# Side-chain swaps on a minibinder for a Phascolarctobacterium helix-turn-helix protein

The starting design is a 65-residue minibinder that lays two helices against its target, an HTH cro/C1-type domain-containing protein from Phascolarctobacterium. All structures and effects on binding described here are computed, and none has been tested experimentally.

Target sequence, possibly one domain of the protein: MEKSTEDLQSELTQAQSYDEFYYKNTSEIKFPSAVDYLNYLLDLKGITNKADFIKKTNLERTYVYHILNGNKNPGRDKLIILALAAQANITETQNLLKYAGERPLYVRDRRDGLIFYAIEHGKDLDAVNILLDENNLEILK

Starting binder: MTYESPEEFRAELKKFGEEFQKLVEEYLKNPGDPKAKKEFIEAVEFMAEQLREMLEAFIKLLRSQ

This is the structural model for those sequences.
């Protein structure tokens, strides 16, 4: 029975000390690595054919291999590409960015908003890049 | 996975070969390093699985025609 982030934030705001909050909430304080979360998403989505997944990224096979093994840390756009290839929904995509320490897709940013829209409407990487290019925005590469 | 045409498979196979050649060239820069050898063997095993999946998809295409 995990608490919501909003509930935890409220408890922090009202806590008389951080230690009081920590005592009550030890099991809620966890943060997976981005690579662990990405591998979790591949399993959750039933993606067992890695050749197909990699093809959908348009990235080099050895680069993606090193990401999945934790040997390379992809930048923000690479993470969005990987999320799209994994068919991640918006919540999963935002979690992947968060666990990587990257800024979330922010809907008041036009480029991020287009990517957000595309994810919500089930667009794949090629379709997202067409939309970005049509709007004179840098494509995901 | 499947391919839309033999031409698509040919293009993917060429890309695979270029990626594999780069892998071999990187290993050859440090041939005596045990860590480099271990990492290379693991990468080759990954590439072998990739090729197997690509070939299976190509066979599927050929059988569907």
């Amino acid at each position: 029975m995990e608490k919501s982030t909003e509930d935890l934030q409220s408890e922090l705001t009202q806590a008389q000390s951080y230690d009081e909050f920590y005592y009550k909430n030890t099991s809620e304080i966890k943060f997976p690595s981005a690579v662990d979360y990405l591998n979790y998403l591949l399993d959750l989505k039933g993606i067992t054919n890695k050749a197909d997944f990699i093809k959908k990224t348009n990235l080099e096979r050895t680069y993606v291999y090193h990401i999945l093994n934790g040997n390379k840390n992809p930048g923000r756009d690479k993470l969005i590409i990987l999320a799209l290839a994994a068919q991640a929904n918006i919540t999963e995509t935002q979690n992947l960015l968060k666990y990587a320490g990257e800024r979330p897709l922010y809907v008041r940013d036009r480029r991020d908003g287009l990517i957000f829209y595309a994810i919500e409407h089930g667009k794949d990487l090629d379709a997202v890049n067409i939309l970005l290019d049509e709007n004179n925005l840098e494509i995901l590469k | 996975m499947t391919y839309e045409s033999p031409e698509e498979f040919r293009a993917e196979l060429k890309k695979f070969g270029e990626e594999f050649q780069k892998l071999v060239e990187e290993y050859l820069k440090n041939p005596g390093d045990p860590k480099a050898k271990k990492e290379f063997i693991e990468a080759v095993e990954f590439m072998a699985e990739q090729l197997r999946e690509m070939l299976e998809a190509f066979i599927k295409l050929l059988r569907s025609q």

On the binder's first helix, Glu8, Glu12, Glu19 and Lys22 form salt bridges with the target's Lys55, Arg61 and Glu60. On the second, Phe46, Met47, Gln50 and Glu53 rest against a target surface that includes Ala51, Ile54, Arg61, Thr62 and Tyr65.

Each variant is built from, and compared with, the best design so far, called the incumbent. Swapped residues always belong to the binder, and the partners they touch belong to the target.

## Phenylalanine 16 to tyrosine, alanine 43 to valine

Q: Phe16 leans on the target's Arg61, and Ala43 only grazes Tyr65. What does a little more bulk do?

A: Computed binding goes up, and this variant becomes the incumbent. Tyr16 still leans on Arg61, while Val43 meets Thr62 and Tyr65. The binder's Glu39 and Glu42 gain hydrogen bonds to the target's His66 and Tyr65, respectively. Valine plausibly fills spare room, though either swap could contribute.

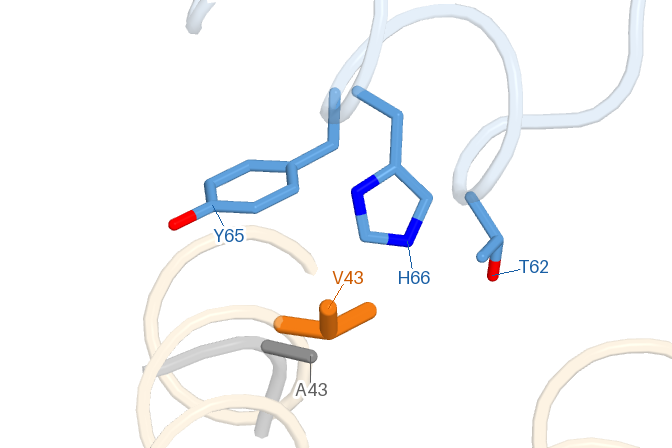
Alanine 43 to valine beside Thr62, Tyr65 and His66, with the old side chain gray, the new one orange and target residues blue. In every panel, a dashed line is a polar contact in that particular model; the discussion ignores those that don't recur across predictions.

## Glutamate 12 to aspartate, glutamate 19 to alanine

Q: Both glutamates pair with the target's Arg61. Glu12 also touches Lys55, while Glu19 touches Glu60 and hydrogen-bonds to Arg61's backbone. What happens when both shrink?

A: Computed binding drops sharply, and the binder has no reliable placement. Alanine cannot form a salt bridge and aspartate has less reach, so the hold on Arg61 may weaken from both sides.

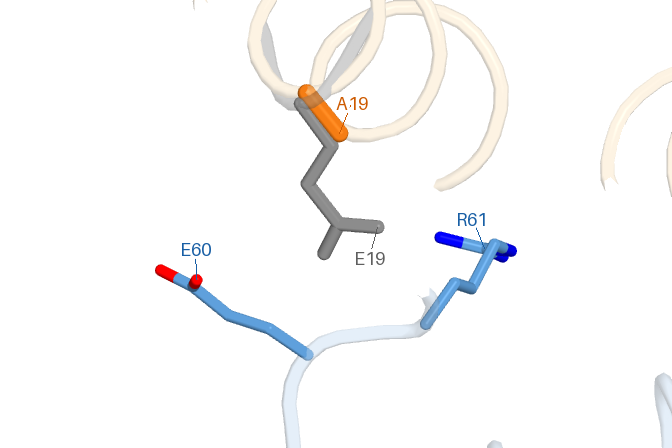
Glutamate 19 to alanine, overlaid on the earlier pose, near Glu60 and Arg61.

## Glutamate 19 to valine, glutamate 53 to aspartate

Q: Glu19 pairs with Arg61, and Glu53 hydrogen-bonds to the backbone of the target's Lys50 and Ala51. How do valine and aspartate compare?

A: The modelled interface deteriorates severely, leaving no dependable pose. Losing the charge at 19 is again a suspect, although the shorter Asp53 might also miss its backbone partners.

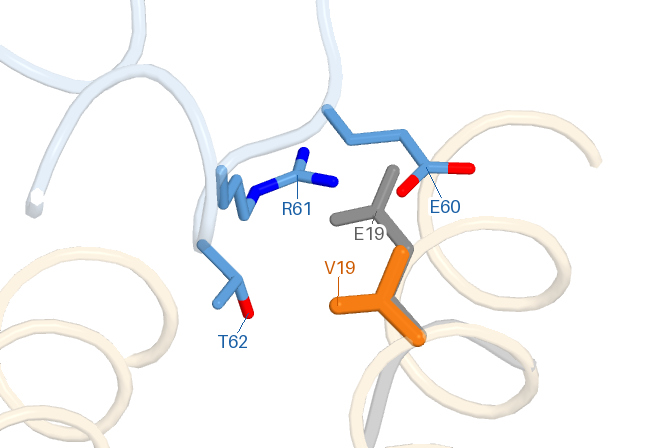
Glutamate 19 to valine, overlaid on the earlier pose, near Glu60, Arg61 and Thr62.

## Glutamate 12 to tyrosine, valine 43 to aspartate

Q: Glu12 contacts Lys55 and Arg61, while Val43 sits against Thr62 and Tyr65. What if one loses a charge and the other gains one?

A: Computed binding falls steeply, and the binder's position becomes uncertain. Aspartate may be costly to bury where valine sat, and tyrosine cannot replace the salt bridge to Arg61.

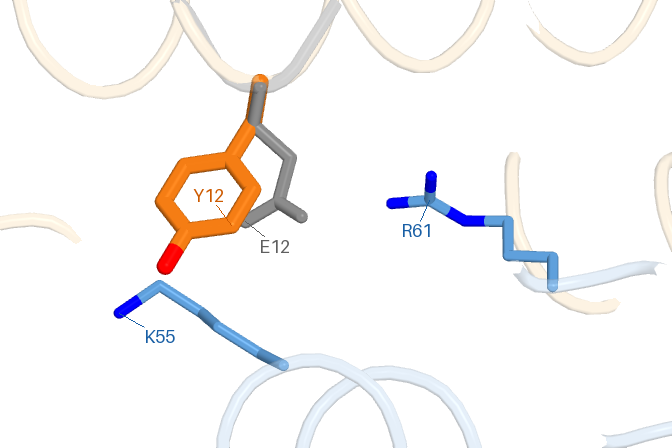
Glutamate 12 to tyrosine, overlaid on the earlier pose, near Lys55 and Arg61.

## Phenylalanine 46 to asparagine, glutamine 50 to aspartate

Q: Phe46 lies against the target's Ile54 and Tyr65, and Gln50 against Lys50, Ala51, Ile54 and Arg61. How do smaller polar residues fare here?

A: The modelled interface improves greatly, giving a new incumbent. Asn46 hydrogen-bonds to Asn69, Asp50 forms a salt bridge with Arg61 and a hydrogen bond with Tyr65, and both touch that tyrosine.

The pose also shifts. The binder's Met1 leaves Ala51 and Asp52, and Glu8 releases Lys55, which now pairs with Glu12. Its Leu23 meets Thr62, and its Glu39 meets Asn71. Well-matched polar partners seem to suit this patch better than bulk, but the two swaps cannot be credited separately.

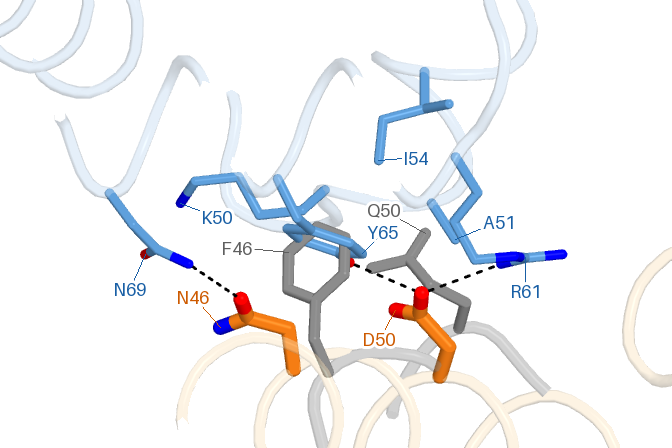
Phenylalanine 46 to asparagine and glutamine 50 to aspartate, among the target's Lys50, Ala51, Ile54, Arg61, Tyr65 and Asn69.

## Glutamate 19 to histidine, leucine 23 to tyrosine

Q: Glu19 pairs with Arg61, and Leu23 rests on Thr62. What do rings do in their place?

A: Computed binding goes down heavily, with no trustworthy pose. Histidine removes the negative charge facing Arg61, and tyrosine may crowd Thr62.

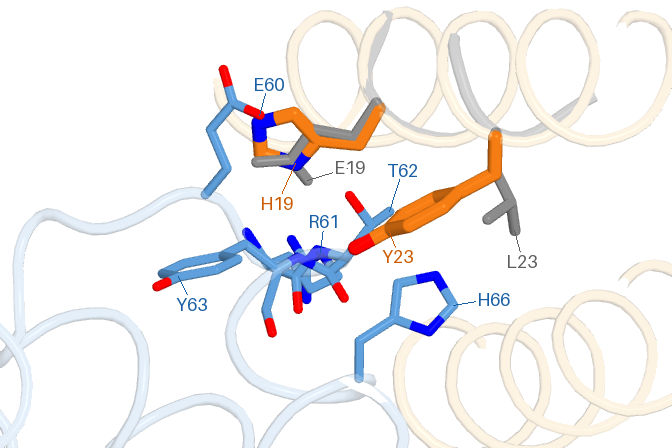
Glutamate 19 to histidine and leucine 23 to tyrosine, overlaid on the earlier pose, near Glu60, Arg61, Thr62, Tyr63 and His66.

## Glutamate 42 to aspartate, aspartate 50 to proline

Q: Glu42 touches Asn69 and hydrogen-bonds to Asn71, while Asp50 links Arg61 and Tyr65. How does the interface respond?

A: It deteriorates badly in the model, and no clear binding arrangement emerges. Proline cannot make Asp50's polar contacts and tends to disrupt helices. Asp42 may also fall short of Asn71.

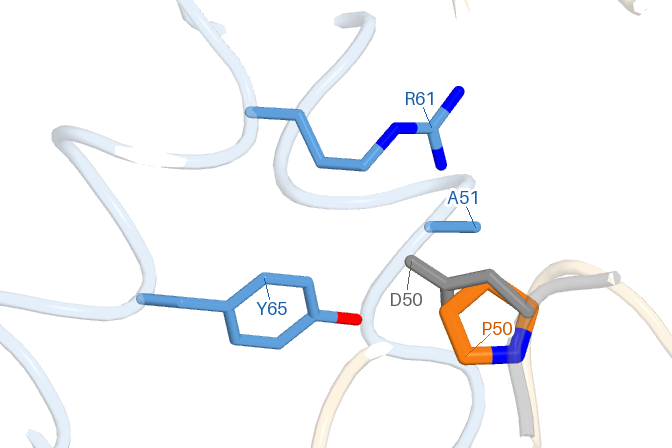
Aspartate 50 to proline, overlaid on the earlier pose, near Ala51, Arg61 and Tyr65.

## Tyrosine 16 to glutamate, glutamate 42 to asparagine

Q: Tyr16 has been leaning on Arg61, and Glu42 reaches Asn69 and Asn71. What comes of adding an acid at one site and removing it at the other?

A: A large fall in computed binding follows, without a settled pose. Position 16 may need its ring, or position 42 its length and charge; this pair cannot tell us which.

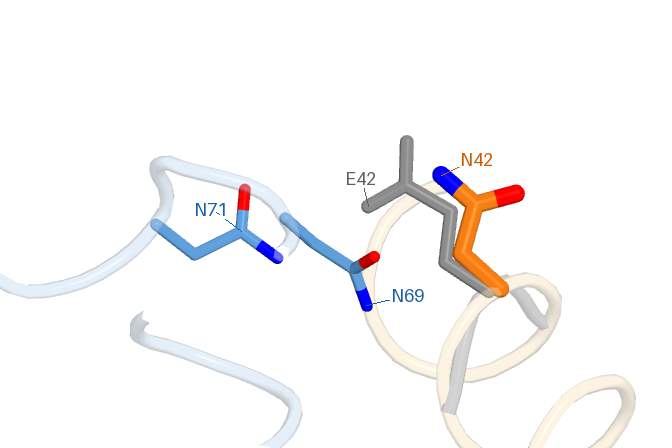
Glutamate 42 to asparagine, overlaid on the earlier pose, near Asn69 and Asn71.

## Glutamate 12 to aspartate, glutamate 39 to arginine

Q: Glu12 pairs with Lys55, and Glu39 lies against Asn71. What follows from shortening one and reversing the other's charge?

A: Computed binding goes down sharply. Both new residues keep those contacts, while the binder's Leu23 loses Thr62 and Glu19 gains a hydrogen bond to Arg61's backbone. These changes hardly explain the drop, though a positive charge may be unwelcome near the target's Lys72.

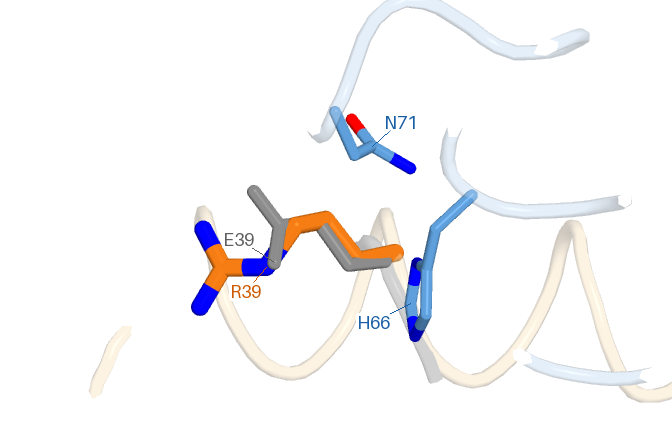
Glutamate 39 to arginine, beside His66 and Asn71.

## Valine 43 to leucine, asparagine 46 to phenylalanine

Q: Val43 nestles among Thr62, Tyr65 and His66, while Asn46 touches Tyr65 and hydrogen-bonds to Asn69. What do larger hydrophobic residues bring?

A: The modelled interface deteriorates greatly, and the binder finds no convincing seat. Phenylalanine was accommodated in the earlier pose, but here it gives up the bond to Asn69 and, together with leucine, may crowd Tyr65.

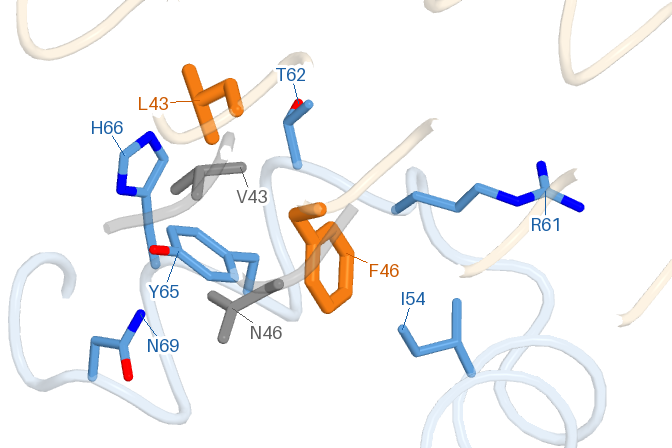
Valine 43 to leucine and asparagine 46 to phenylalanine, overlaid on the earlier pose, near Ile54, Arg61, Thr62, Tyr65, His66 and Asn69.

## Asparagine 46 to glutamate, aspartate 50 to glutamate

Q: Asn46 bonds to Asn69, and Asp50 to Arg61 and Tyr65. How does extra length play out?

A: Computed binding is about level, so the incumbent stays. Glu50 keeps both polar links, and Glu46 trades Asn69 for a salt bridge with the target's Lys50. Elsewhere, the binder's Glu12 loses Lys55, while Glu19 adds contacts with Glu60 and Arg61's backbone. Gains and losses appear to cancel.

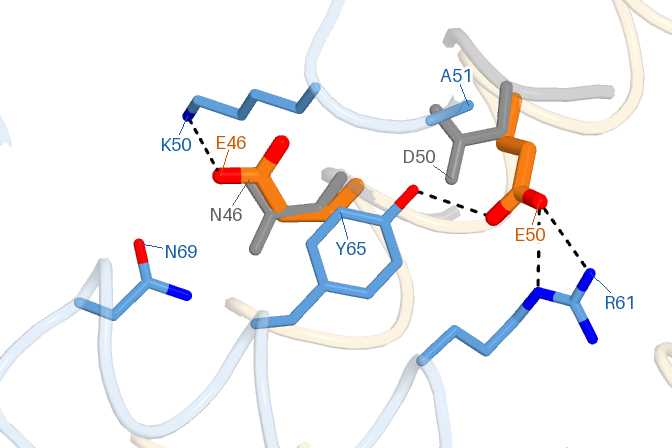
Asparagine 46 and aspartate 50 to glutamate, among the target's Lys50, Ala51, Arg61, Tyr65 and Asn69.

## Lysine 22 to arginine, glutamate 39 to tyrosine

Q: Lys22 pairs with Glu60, and Glu39 touches Asn71. What do bulkier replacements do?

A: Computed binding goes down. Both contacts survive, and the binder's Met47 gains one with Thr62, so the contacts offer no clear explanation. Losing the acid at 39 is one possibility.

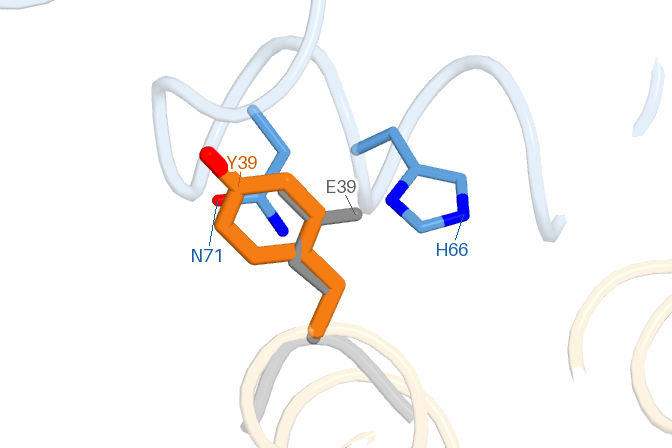
Glutamate 39 to tyrosine, beside His66 and Asn71.

## Glutamate 39 to lysine, glutamate 53 to histidine

Q: Glu39 touches Asn71, and Glu53 now hydrogen-bonds to Asn49. What happens without these two acids?

A: The modelled interface deteriorates. Lys39 stays against Asn71 and the binder's Asp50 picks up Ala51, but His53 only brushes Asn49. The lost hydrogen bond or the charge reversal at 39 could be responsible.

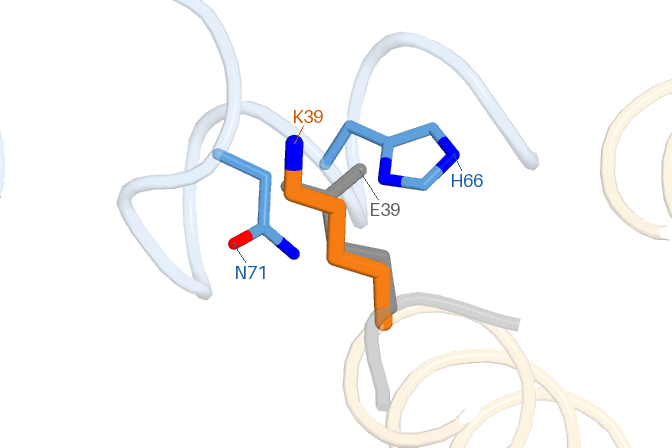
Glutamate 39 to lysine, beside His66 and Asn71.

## Glutamate 12 to proline, glutamate 19 to aspartate

Q: Glu12 pairs with Lys55, and Glu19 with Arg61. How do proline and a shorter acid compare?

A: Computed binding is essentially unchanged, and the incumbent remains. Pro12 makes no lasting contact. Asp19 lies against Arg61 and keeps the salt bridge, though it nears the like-charged Glu60. The binder's Lys15 pairs with Glu60 and its Glu26 bonds to His66, while Glu53 loses Asn49. The Lys55 bridge seems dispensable when other contacts compensate.

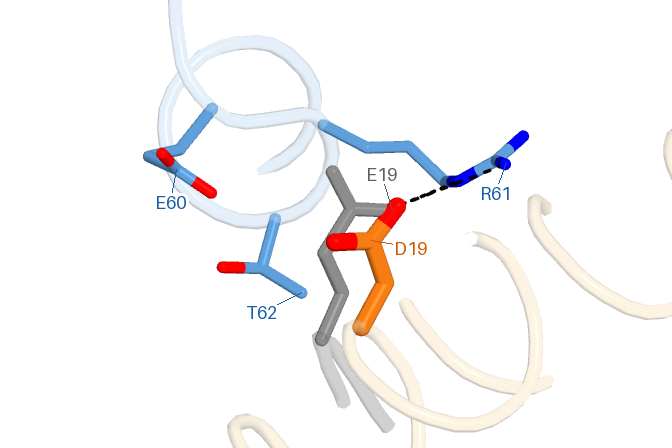
Glutamate 19 to aspartate, beside Glu60, Arg61 and Thr62.

## Glutamate 39 to arginine, glutamate 42 to alanine

Q: Both glutamates contact Asn71, with Glu42 hydrogen-bonding to it and also touching Asn69. What is the effect of replacing them together?

A: Computed binding plunges. Arg39 still touches Asn71, but Ala42 loses the hydrogen bond and only skims Asn69. New links from the binder's Glu26 to His66 and Lys72 do not make up the difference, suggesting that this target loop prefers acids at 39, 42 or both.

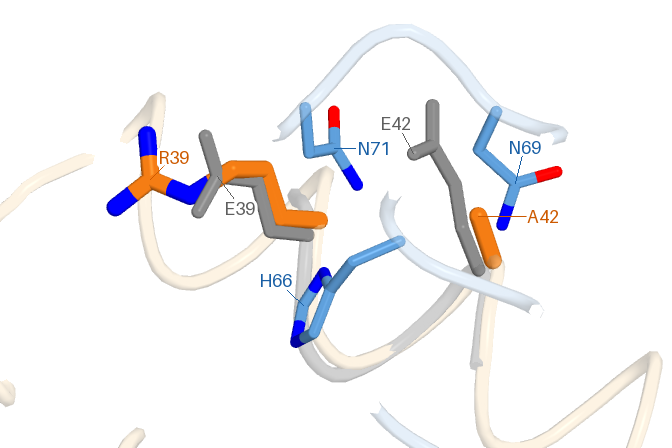
Glutamate 39 to arginine and glutamate 42 to alanine, beside His66, Asn69 and Asn71.

## Glutamate 19 to aspartate, glutamate 53 to glutamine

Q: Glu19 pairs with Arg61, and Glu53 bonds to Asn49. What do a shorter acid and a neutral amide do?

A: The modelled interface improves, and this variant takes over as incumbent. Asp19 rests against Arg61 while keeping the salt bridge, and Gln53 hydrogen-bonds to the backbone of Thr48. A snugger fit at Arg61, the new backbone bond, or both may account for the gain.

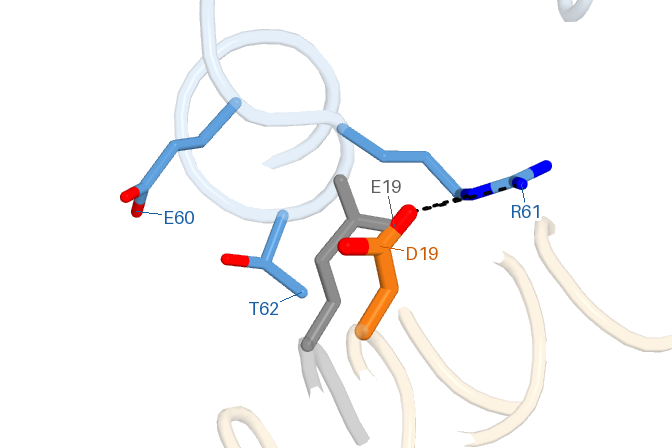
Glutamate 19 to aspartate, beside Glu60, Arg61 and Thr62.

## Aspartate 19 to glutamate, glutamate 39 to asparagine

Q: Asp19 touches and pairs with Arg61, while Glu39 lies against Asn71. How do the longer acid and an amide fare?

A: Computed binding goes down, so the incumbent holds. Asn39 gains a hydrogen bond to Asn71. Glu19 keeps its salt bridge but loses the close packing, and the binder's Gln53 lets go of Thr48. Those losses, or the missing charge at 39, may outweigh the new bond.

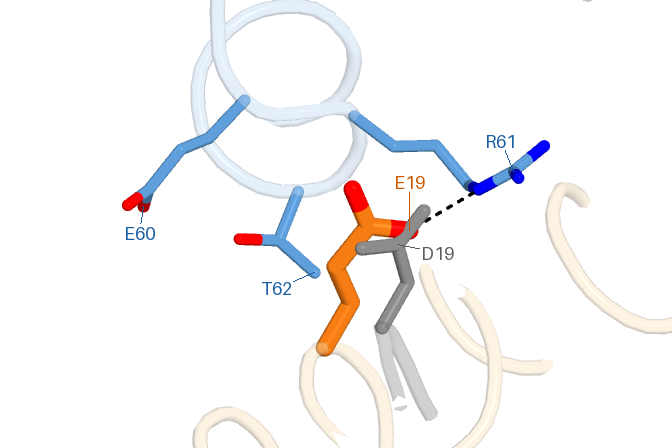
Aspartate 19 to glutamate, beside Glu60, Arg61 and Thr62.

## The final design and what the target wants

The best design carries Tyr16, Asp19, Val43, Asn46, Asp50 and Gln53. Its modelled interface is confidently placed and much improved over the start.

Final binder: MTYESPEEFRAELKKYGEDFQKLVEEYLKNPGDPKAKKEFIEVVENMAEDLRQMLEAFIKLLRSQ

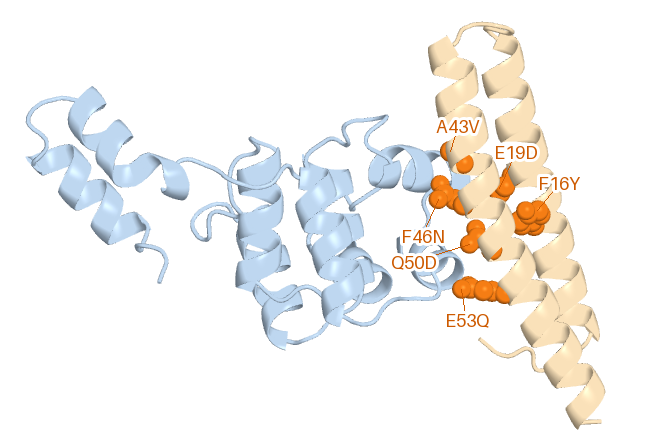
The final complex, with the target pale blue, the binder pale orange and side chains that differ from the start as orange spheres.

The predictions favor a binder that flanks the target's Arg61 with acids at 19 and 50. The best design uses aspartate at both, though glutamate also serves. Around the target's Tyr65, they favor a compact hydrophobic valine at 43 and a polar residue at 46, supported by the binder's Met47 and, against Thr62, Leu23.

At the edges, the favored binder keeps Glu39 and Glu42 facing Asn71, and Gln53 reaching the backbone of Thr48. Its Lys22 pairs with Glu60, its Glu26 engages His66 and Lys72, and its Glu12 makes an apparently less essential bridge to Lys55.

Because swaps come in pairs, individual blame remains uncertain. Still, the predictions argue against removing the acids at 19, 39 or 42, placing charge or extra bulk at 43, restoring phenylalanine at 46, or putting proline at 50.